# Shaping a minibinder against a zinc-ribbon domain-containing protein

The target is a zinc-ribbon domain-containing protein from Eubacteriales.

Target sequence: MEFIKNISEKAKDIGEKAKEITKKSGELVEVTKMRYEISKLEKIMVNNIEAIGELYYRKFKGEEALAEEIERLCQSTQAVEQDILNFKEQIDKLMPKPPVCPACNTQLPEEGKFCPNCGTKVIE

Starting binder sequence: NRRRRRIIEAVARELERSNDPRSQEVYVAIIEILLEDGDFDDDLIDFVLDEGFDPDVVRRLRRYVRQ

The predicted pose of the binder on its target:
Amino acid sequence: MEFIKNISEKAKDIGEKAKEITKKSGELVEVTKMRYEISKLEKIMVNNIEAIGELYYRKFKGEEALAEEIERLCQSTQAVEQDILNFKEQIDKLMPKPPVCPACNTQLPEEGKFCPNCGTKVIE
Amino acid sequence: NRRRRRIIEAVARELERSNDPRSQEVYVAIIEILLEDGDFDDDLIDFVLDEGFDPDVVRRLRRYVRQ
Repeated sequence: MEFIKNISEKAKDIGEKAKEITKKSGELVEVTKMRYEISKLEKIMVNNIEAIGELYYRKFKGEEALAEEIERLCQSTQAVEQDILNFKEQIDKLMPKPPVCPACNTQLPEEGKFCPNCGTKVIE
Repeated sequence: NRRRRRIIEAVARELERSNDPRSQEVYVAIIEILLEDGDFDDDLIDFVLDEGFDPDVVRRLRRYVRQ
């Protein structure tokens, strides 16, 4: 609430549409901002994995003293991966999606424990 | 600063022209990012494009990245 209120005060020149949207759709705006953060982190993931591969190939060819650098980059990359997962969990809490059966891809009931199409157990 | 303010105003104009709720949510998110000292750069523009905005809107916003 305070975040939404603060934006409305700073955006005096934005007009009535922005005020209305921030008032009604604050959670959706926050989800959009989290999706943006995930987008940036995913680019970092791609770059980090490429760099790990380059370091490992240099090591394979005989360059010495790379093992610690590879390990630190892997650890840094794991931290980025965890940040992505944390954002995805926060998004799911705000806008949960109906689950889908892994066996037949049928959209499951919100509280369904079995797929109504194929009978697979999908939720404990 | 002055560039950031110009960009916020341009995005606000796009918001006022828009009748699409999904586009409006993204425009508000962009404004909030900029008000919180976020960057208006190629990463943000790429995100807007990936959200499926009209290429003409993306082209107009991209002009501000280069200024």

All structures and effects on binding described here are computed predictions, not measurements.

## Helix 2 and the loop before it

The first mutant has aspartate in place of the binder's Glu25 and histidine in place of Glu36. Glu25 rests against target Ser25 and Leu28, while Glu36 forms a salt bridge with target Lys33. Compared with the template, meaning the best design so far, its predicted binding is judged worse. No reliable arrangement of the complex emerges. Shorter reach at position 25 or lost charge at 36 could be responsible, and neither swap is kept.

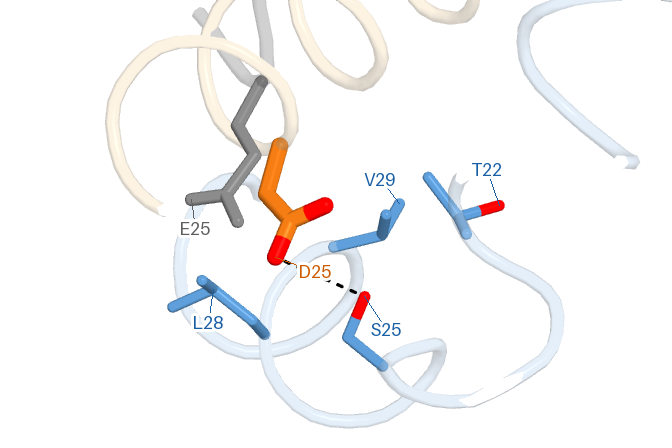
Aspartate (orange) in place of binder Glu25 (gray), with target Thr22, Ser25, Leu28 and Val29 (blue). Throughout, dashed lines are the polar contacts of just the one model drawn; some don't hold up in repeat predictions, and the text doesn't count them.

The next mutant puts isoleucine in place of binder Ala29, which sits against target Thr32. With this swap, the binder is predicted to underperform the template. The model cannot place it with confidence, perhaps because a branched side chain crowds a spot suited to a methyl group.

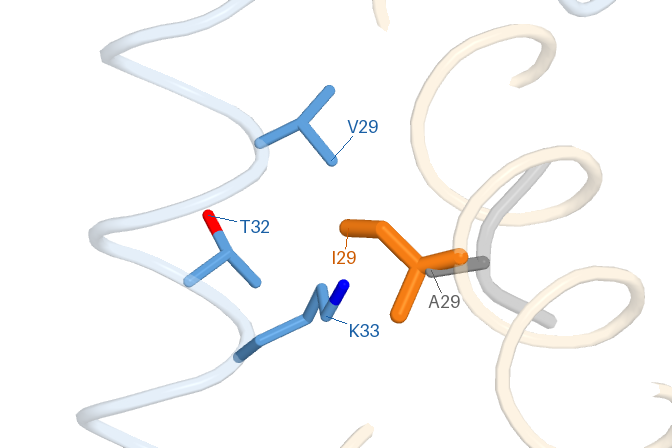
Isoleucine in place of binder Ala29, near target Val29, Thr32 and Lys33.

Tyrosine in place of Gln24 alters a binder residue that leans on target Ile21. For predicted binding, the swap is likely a setback. There is no dependable pose to inspect, but a rigid ring may fit less easily than flexible glutamine.

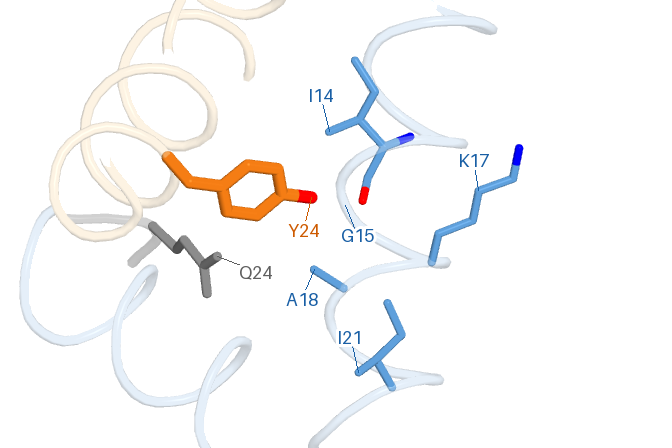
Tyrosine in place of binder Gln24, with target Ile14, Lys17, Ala18 and Ile21.

Glycine in place of Asn19 removes a binder loop side chain that only grazes target Lys17. The mutant's predicted affinity, set against the template, comes out about even. Gly19 has no steady partner, and two contacts disappear: binder Glu16's backbone hydrogen bond with target Lys17, and binder Glu32's contact with target Phe3. These seem to matter little, and the starting design remains the template.

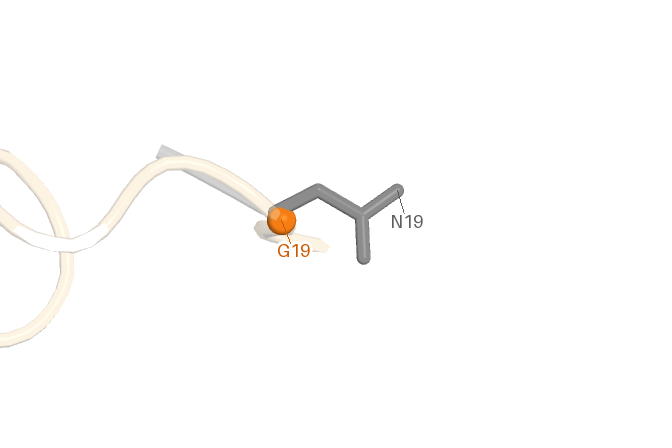
Glycine in place of binder Asn19, with the old binder laid onto the new pose.

## Helix 1 and the surface around target Tyr36

The next mutant combines glutamate in place of binder Ala12 with serine in place of Asp39. Ala12 touches target Ile14, and Asp39 just brushes target Tyr36. Following these swaps, the target is expected to be bound better than by the template, so both are carried forward.

Glu12 keeps the Ile14 contact and adds a hydrogen bond to the backbone of target Gly15, while Ser39 stays marginal. Elsewhere, binder Val26, Glu32 and Leu35 gain contacts with target Thr32, Thr22 and Ile14, respectively, and the two contacts lost in the Gly19 mutant vanish here too. Glu12's hydrogen bond is a plausible contributor, although neither swap is tested alone.

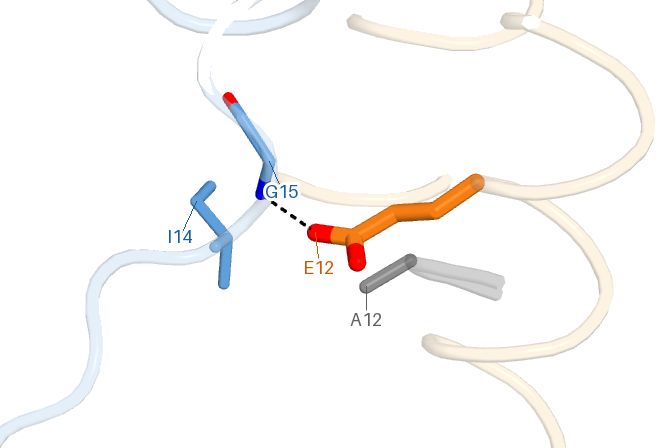
Glutamate in place of binder Ala12, beside target Ile14 and Gly15.

Tyrosine in place of Glu12 is paired with glutamate in place of Leu44. Binder Glu12 engages target Ile14 and Gly15, and Leu44 lies against target Tyr36. Assessed against the template, this mutant's modelled binding is judged far worse. The binder shifts, and its Leu15 and Ser18 lose their backbone hydrogen bonds with target Lys17. Tyr12 touches target Ile14, Lys17 and Ala18 but lacks the Gly15 bond, while Glu44 presses a charged side chain against Tyr36. Either change could be costly.

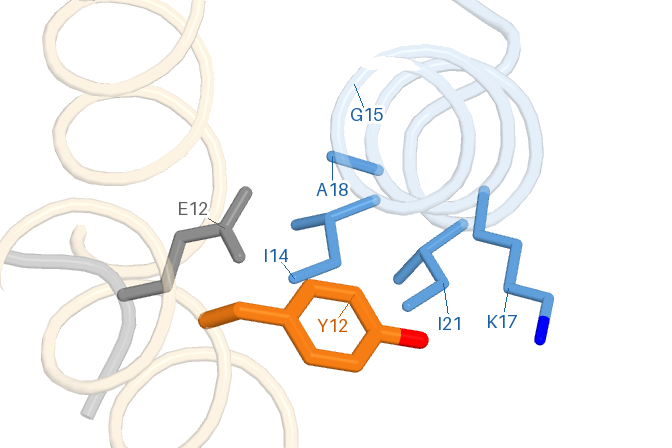
Tyrosine in place of binder Glu12, with target Ile14, Gly15, Lys17 and Ala18.

## The contact face of helix 2

Glycine in place of Glu32 removes a binder side chain that hydrogen-bonds to target Thr22 and forms a salt bridge with target Lys33. With glycine here, the binder is predicted to outperform the template, and the swap is kept. Gly32 lies at the edge of contact with target Phe3, Asn6 and Ile7. Binder Ile33 and Glu36 now reach Phe3, although binder Leu35 leaves target Ile14. Removing a bulky, charged group probably lets Phe3 settle against the helix, which may be worth more than the lost polar bonds.

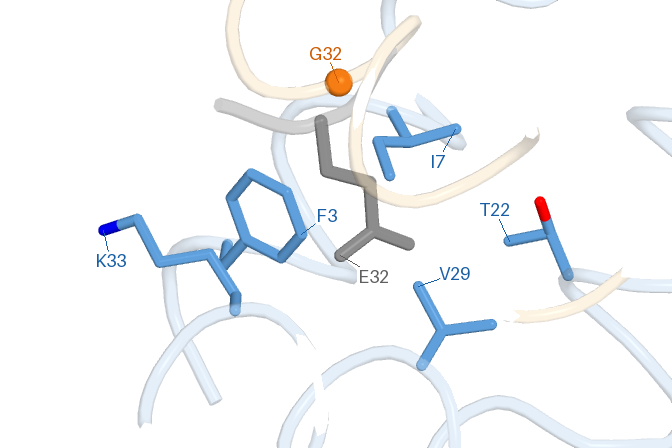
Glycine in place of binder Glu32, with target Phe3, Ile7, Thr22 and Lys33.

Alanine in place of Val26 trims a binder side chain that meets target Thr32. By the prediction, this is likely a step backward. Ala26 hardly reaches Thr32, and extra contacts made by binder Glu25 and Asp46 apparently do not compensate. Valine's methyl groups seem to supply useful packing, and it stays.

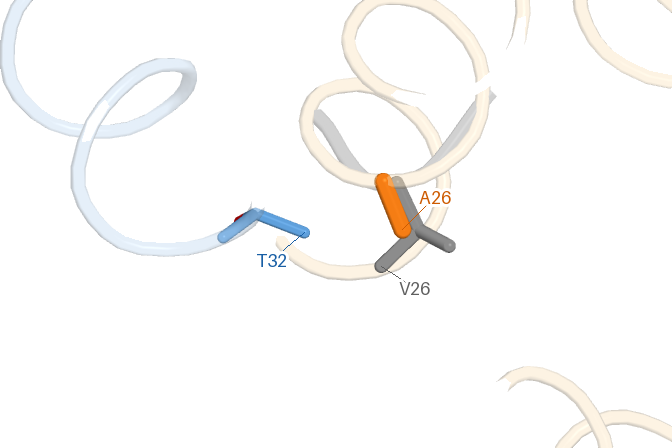
Alanine in place of binder Val26, beside target Thr32.

Next comes leucine in place of binder Glu25, which in the current template touches target Leu28. The mutant's computed affinity comes out ahead, and it becomes the template. Leu25 contacts both Leu28 and Val29 of the target. Further away, binder Asp46 gains packing against target Lys43, and binder Leu15 loses touch with target Ile21. The likely benefit is that leucine covers a nonpolar patch without the cost of drawing a carboxylate out of water.

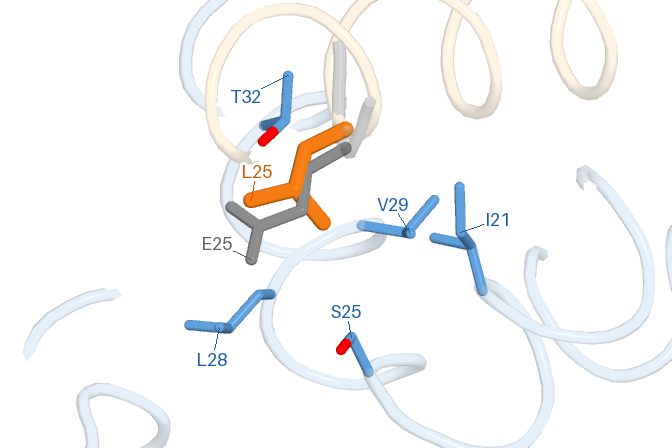
Leucine in place of binder Glu25, with target Ser25, Leu28, Val29 and Thr32.

Arginine in place of Leu25 and aspartate in place of Ala29 change the binder residues facing target Leu28, Val29 and Thr32. Following these swaps, the target is expected to be bound far worse than by the template. No trustworthy pose is found. Charges probably suit this largely nonpolar stretch poorly, though the two effects cannot be separated.

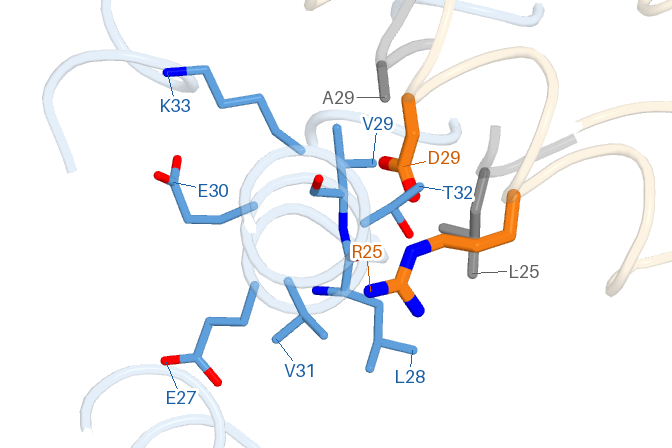
Arginine and aspartate in place of binder Leu25 and Ala29, laid onto the earlier pose near target Leu28, Val29 and Thr32.

## Helix 3

Phenylalanine in place of Leu44 enlarges a binder side chain that rests on target Tyr36. Compared with the template, the mutant's predicted binding is judged far worse. Its placement on the target is uncertain, so contacts offer no explanation. The ring may simply not fit where leucine does, and Leu44 is retained.

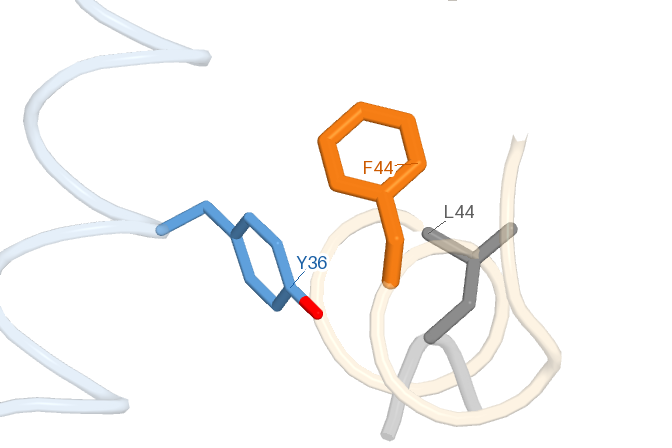
Phenylalanine in place of binder Leu44, beside target Tyr36.

## Across helices 1 and 2

The next mutant has leucine in place of Glu12 and alanine in place of Leu25. Binder Glu12 meets target Ile14 and Gly15, while Leu25 covers target Leu28 and Val29. With both swaps, the binder is predicted to underperform the template by a wide margin. Leu12 touches target Lys10 and Ile14, but its side chain cannot hydrogen-bond to Gly15, and Ala25 reaches only Leu28. Binder Asp43 also loses contact with target Lys40. The missing bond and the thinner packing may both contribute.

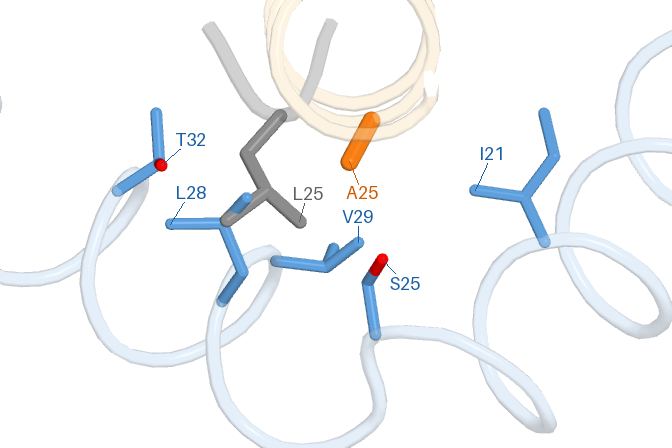
Alanine in place of binder Leu25, with target Ile21, Leu28 and Val29.

Phenylalanine in place of Ile31 comes with valine in place of Ser39. Both binder residues make only glancing contacts, Ile31 with target Ile14 and Ala18, and Ser39 with target Tyr36. For modelled binding, the pair is likely a large setback. Phe31 lies more fully against Ile14 and Ala18, while Val39 has no consistent partner. These contacts do not explain the result, though a crowded ring or a strained loop might.

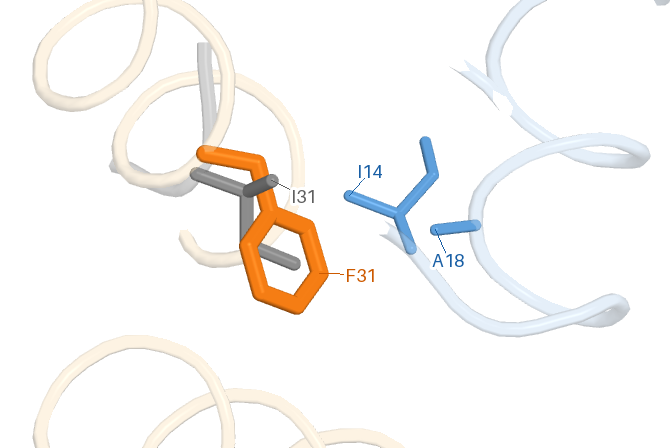
Phenylalanine in place of binder Ile31, near target Ile14 and Ala18.

Glutamine in place of Leu15 changes a binder residue that nestles against target Lys17 and Ala18 and makes a backbone hydrogen bond with Lys17. The mutant's predicted affinity, set against the template, comes out behind. Gln15 keeps its ties to Lys17 but loses Ala18. Other contacts rearrange, with binder Arg5 gaining a salt bridge to target Asp13 and binder Val26 leaving target Thr32. A polar amide is probably a poor substitute for leucine beside Ala18.

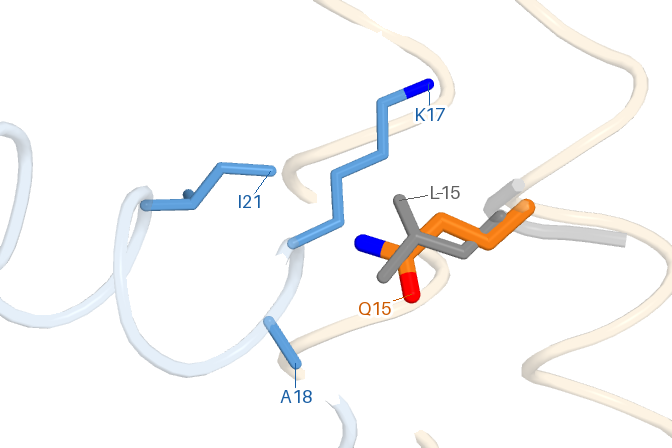
Glutamine in place of binder Leu15, with target Lys17, Ala18 and Ile21.

Valine in place of Leu15 is combined with aspartate in place of Glu51. Binder Leu15 contacts target Lys17 and Ala18, and Glu51 forms a salt bridge with target Arg35. Following these swaps, the target is expected to be bound far less well than by the template. The binder adopts a different pose, in which Asp51 keeps the salt bridge but Val15 has no stable contact. Suspicion falls on valine, which is shorter than leucine and less suited to helices, but this mutant does not isolate it.

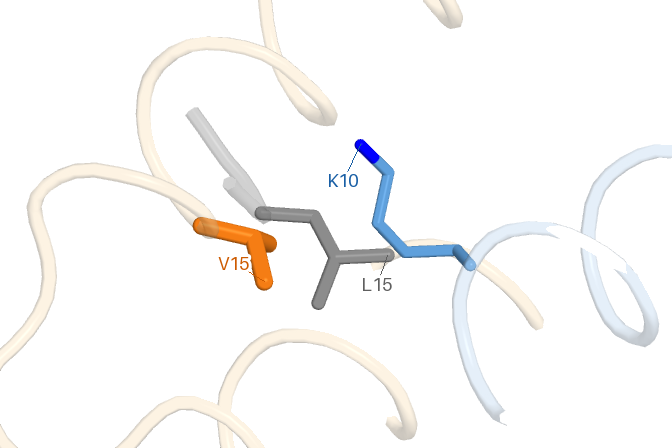
Valine in place of binder Leu15, with target Lys10 and the old binder laid onto the new pose.

Alanine in place of Leu35 shortens a binder side chain that lies along target Lys10. With alanine there, the binder is predicted to underperform the template. Ala35 only skims target Lys10 and Ala11, and a new hydrogen bond from binder Glu36 to target Asn6 seems not to compensate. Leucine probably helps by covering the hydrocarbon part of the lysine.

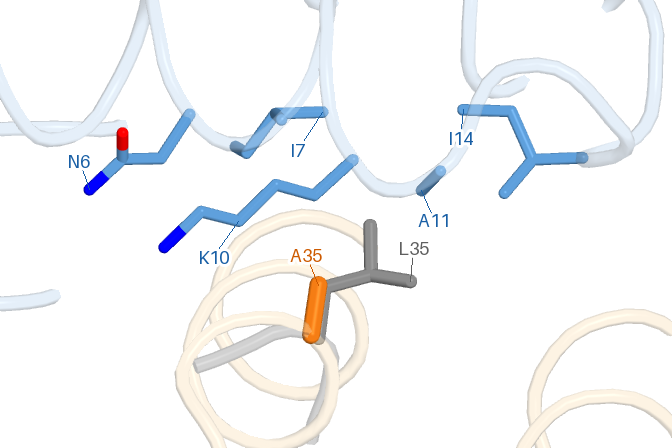
Alanine in place of binder Leu35, with target Asn6, Ile7, Lys10 and Ala11.

## The whole interface

The best design carries Glu12, Leu25, Gly32 and Ser39, and is predicted to bind far better than the starting design, with a confidently modelled interface.

Final binder sequence: NRRRRRIIEAVERELERSNDPRSQLVYVAIIGILLEDGSFDDDLIDFVLDEGFDPDVVRRLRRYVRQ

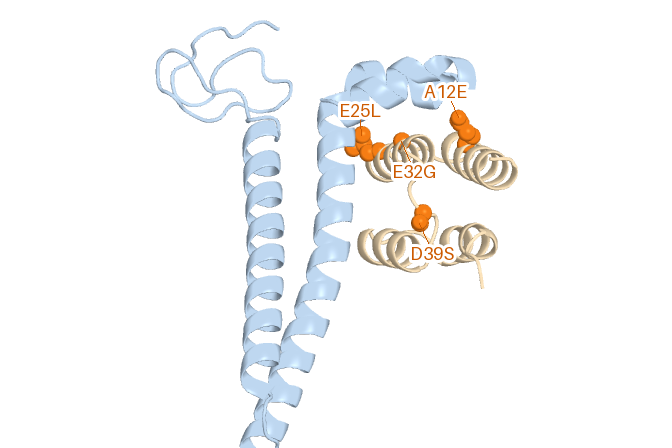
The final complex, with the target pale blue, the binder pale orange and side chains that differ from the start as orange spheres.

The predictions favor a nonpolar, closely fitted centre on binder helix 2. Leu25 covers target Leu28 and Val29, Val26 and the small Ala29 meet target Thr32, and Val28 touches target Ala18, Ile21 and Val29. Glycine is preferred to glutamate at binder position 32, apparently letting Ile33 and Glu36 reach target Phe3.

Around this centre, they favor leucines at binder positions 15, 35 and 44, facing target Ala18, Lys10 and Tyr36, respectively. Polar groups suit the edges, where binder Glu12 hydrogen-bonds to target Gly15, Asp43 and Asp46 pair with target Lys43, and Glu51 pairs with target Arg35. Binder Phe47 spans target Thr32, Arg35 and Tyr36, although it, Val28, Ile33 and the two aspartates are never varied.

The predictions disfavor trimming binder Val26 or Leu35 to alanine, putting glutamine at 15, and adding bulk at 24, 29 or 44. Paired swaps also caution, less directly, against charges at 29 or 44 and rings at 12 or 31. On this target, a side chain's fit appears to matter more than simply adding contacts.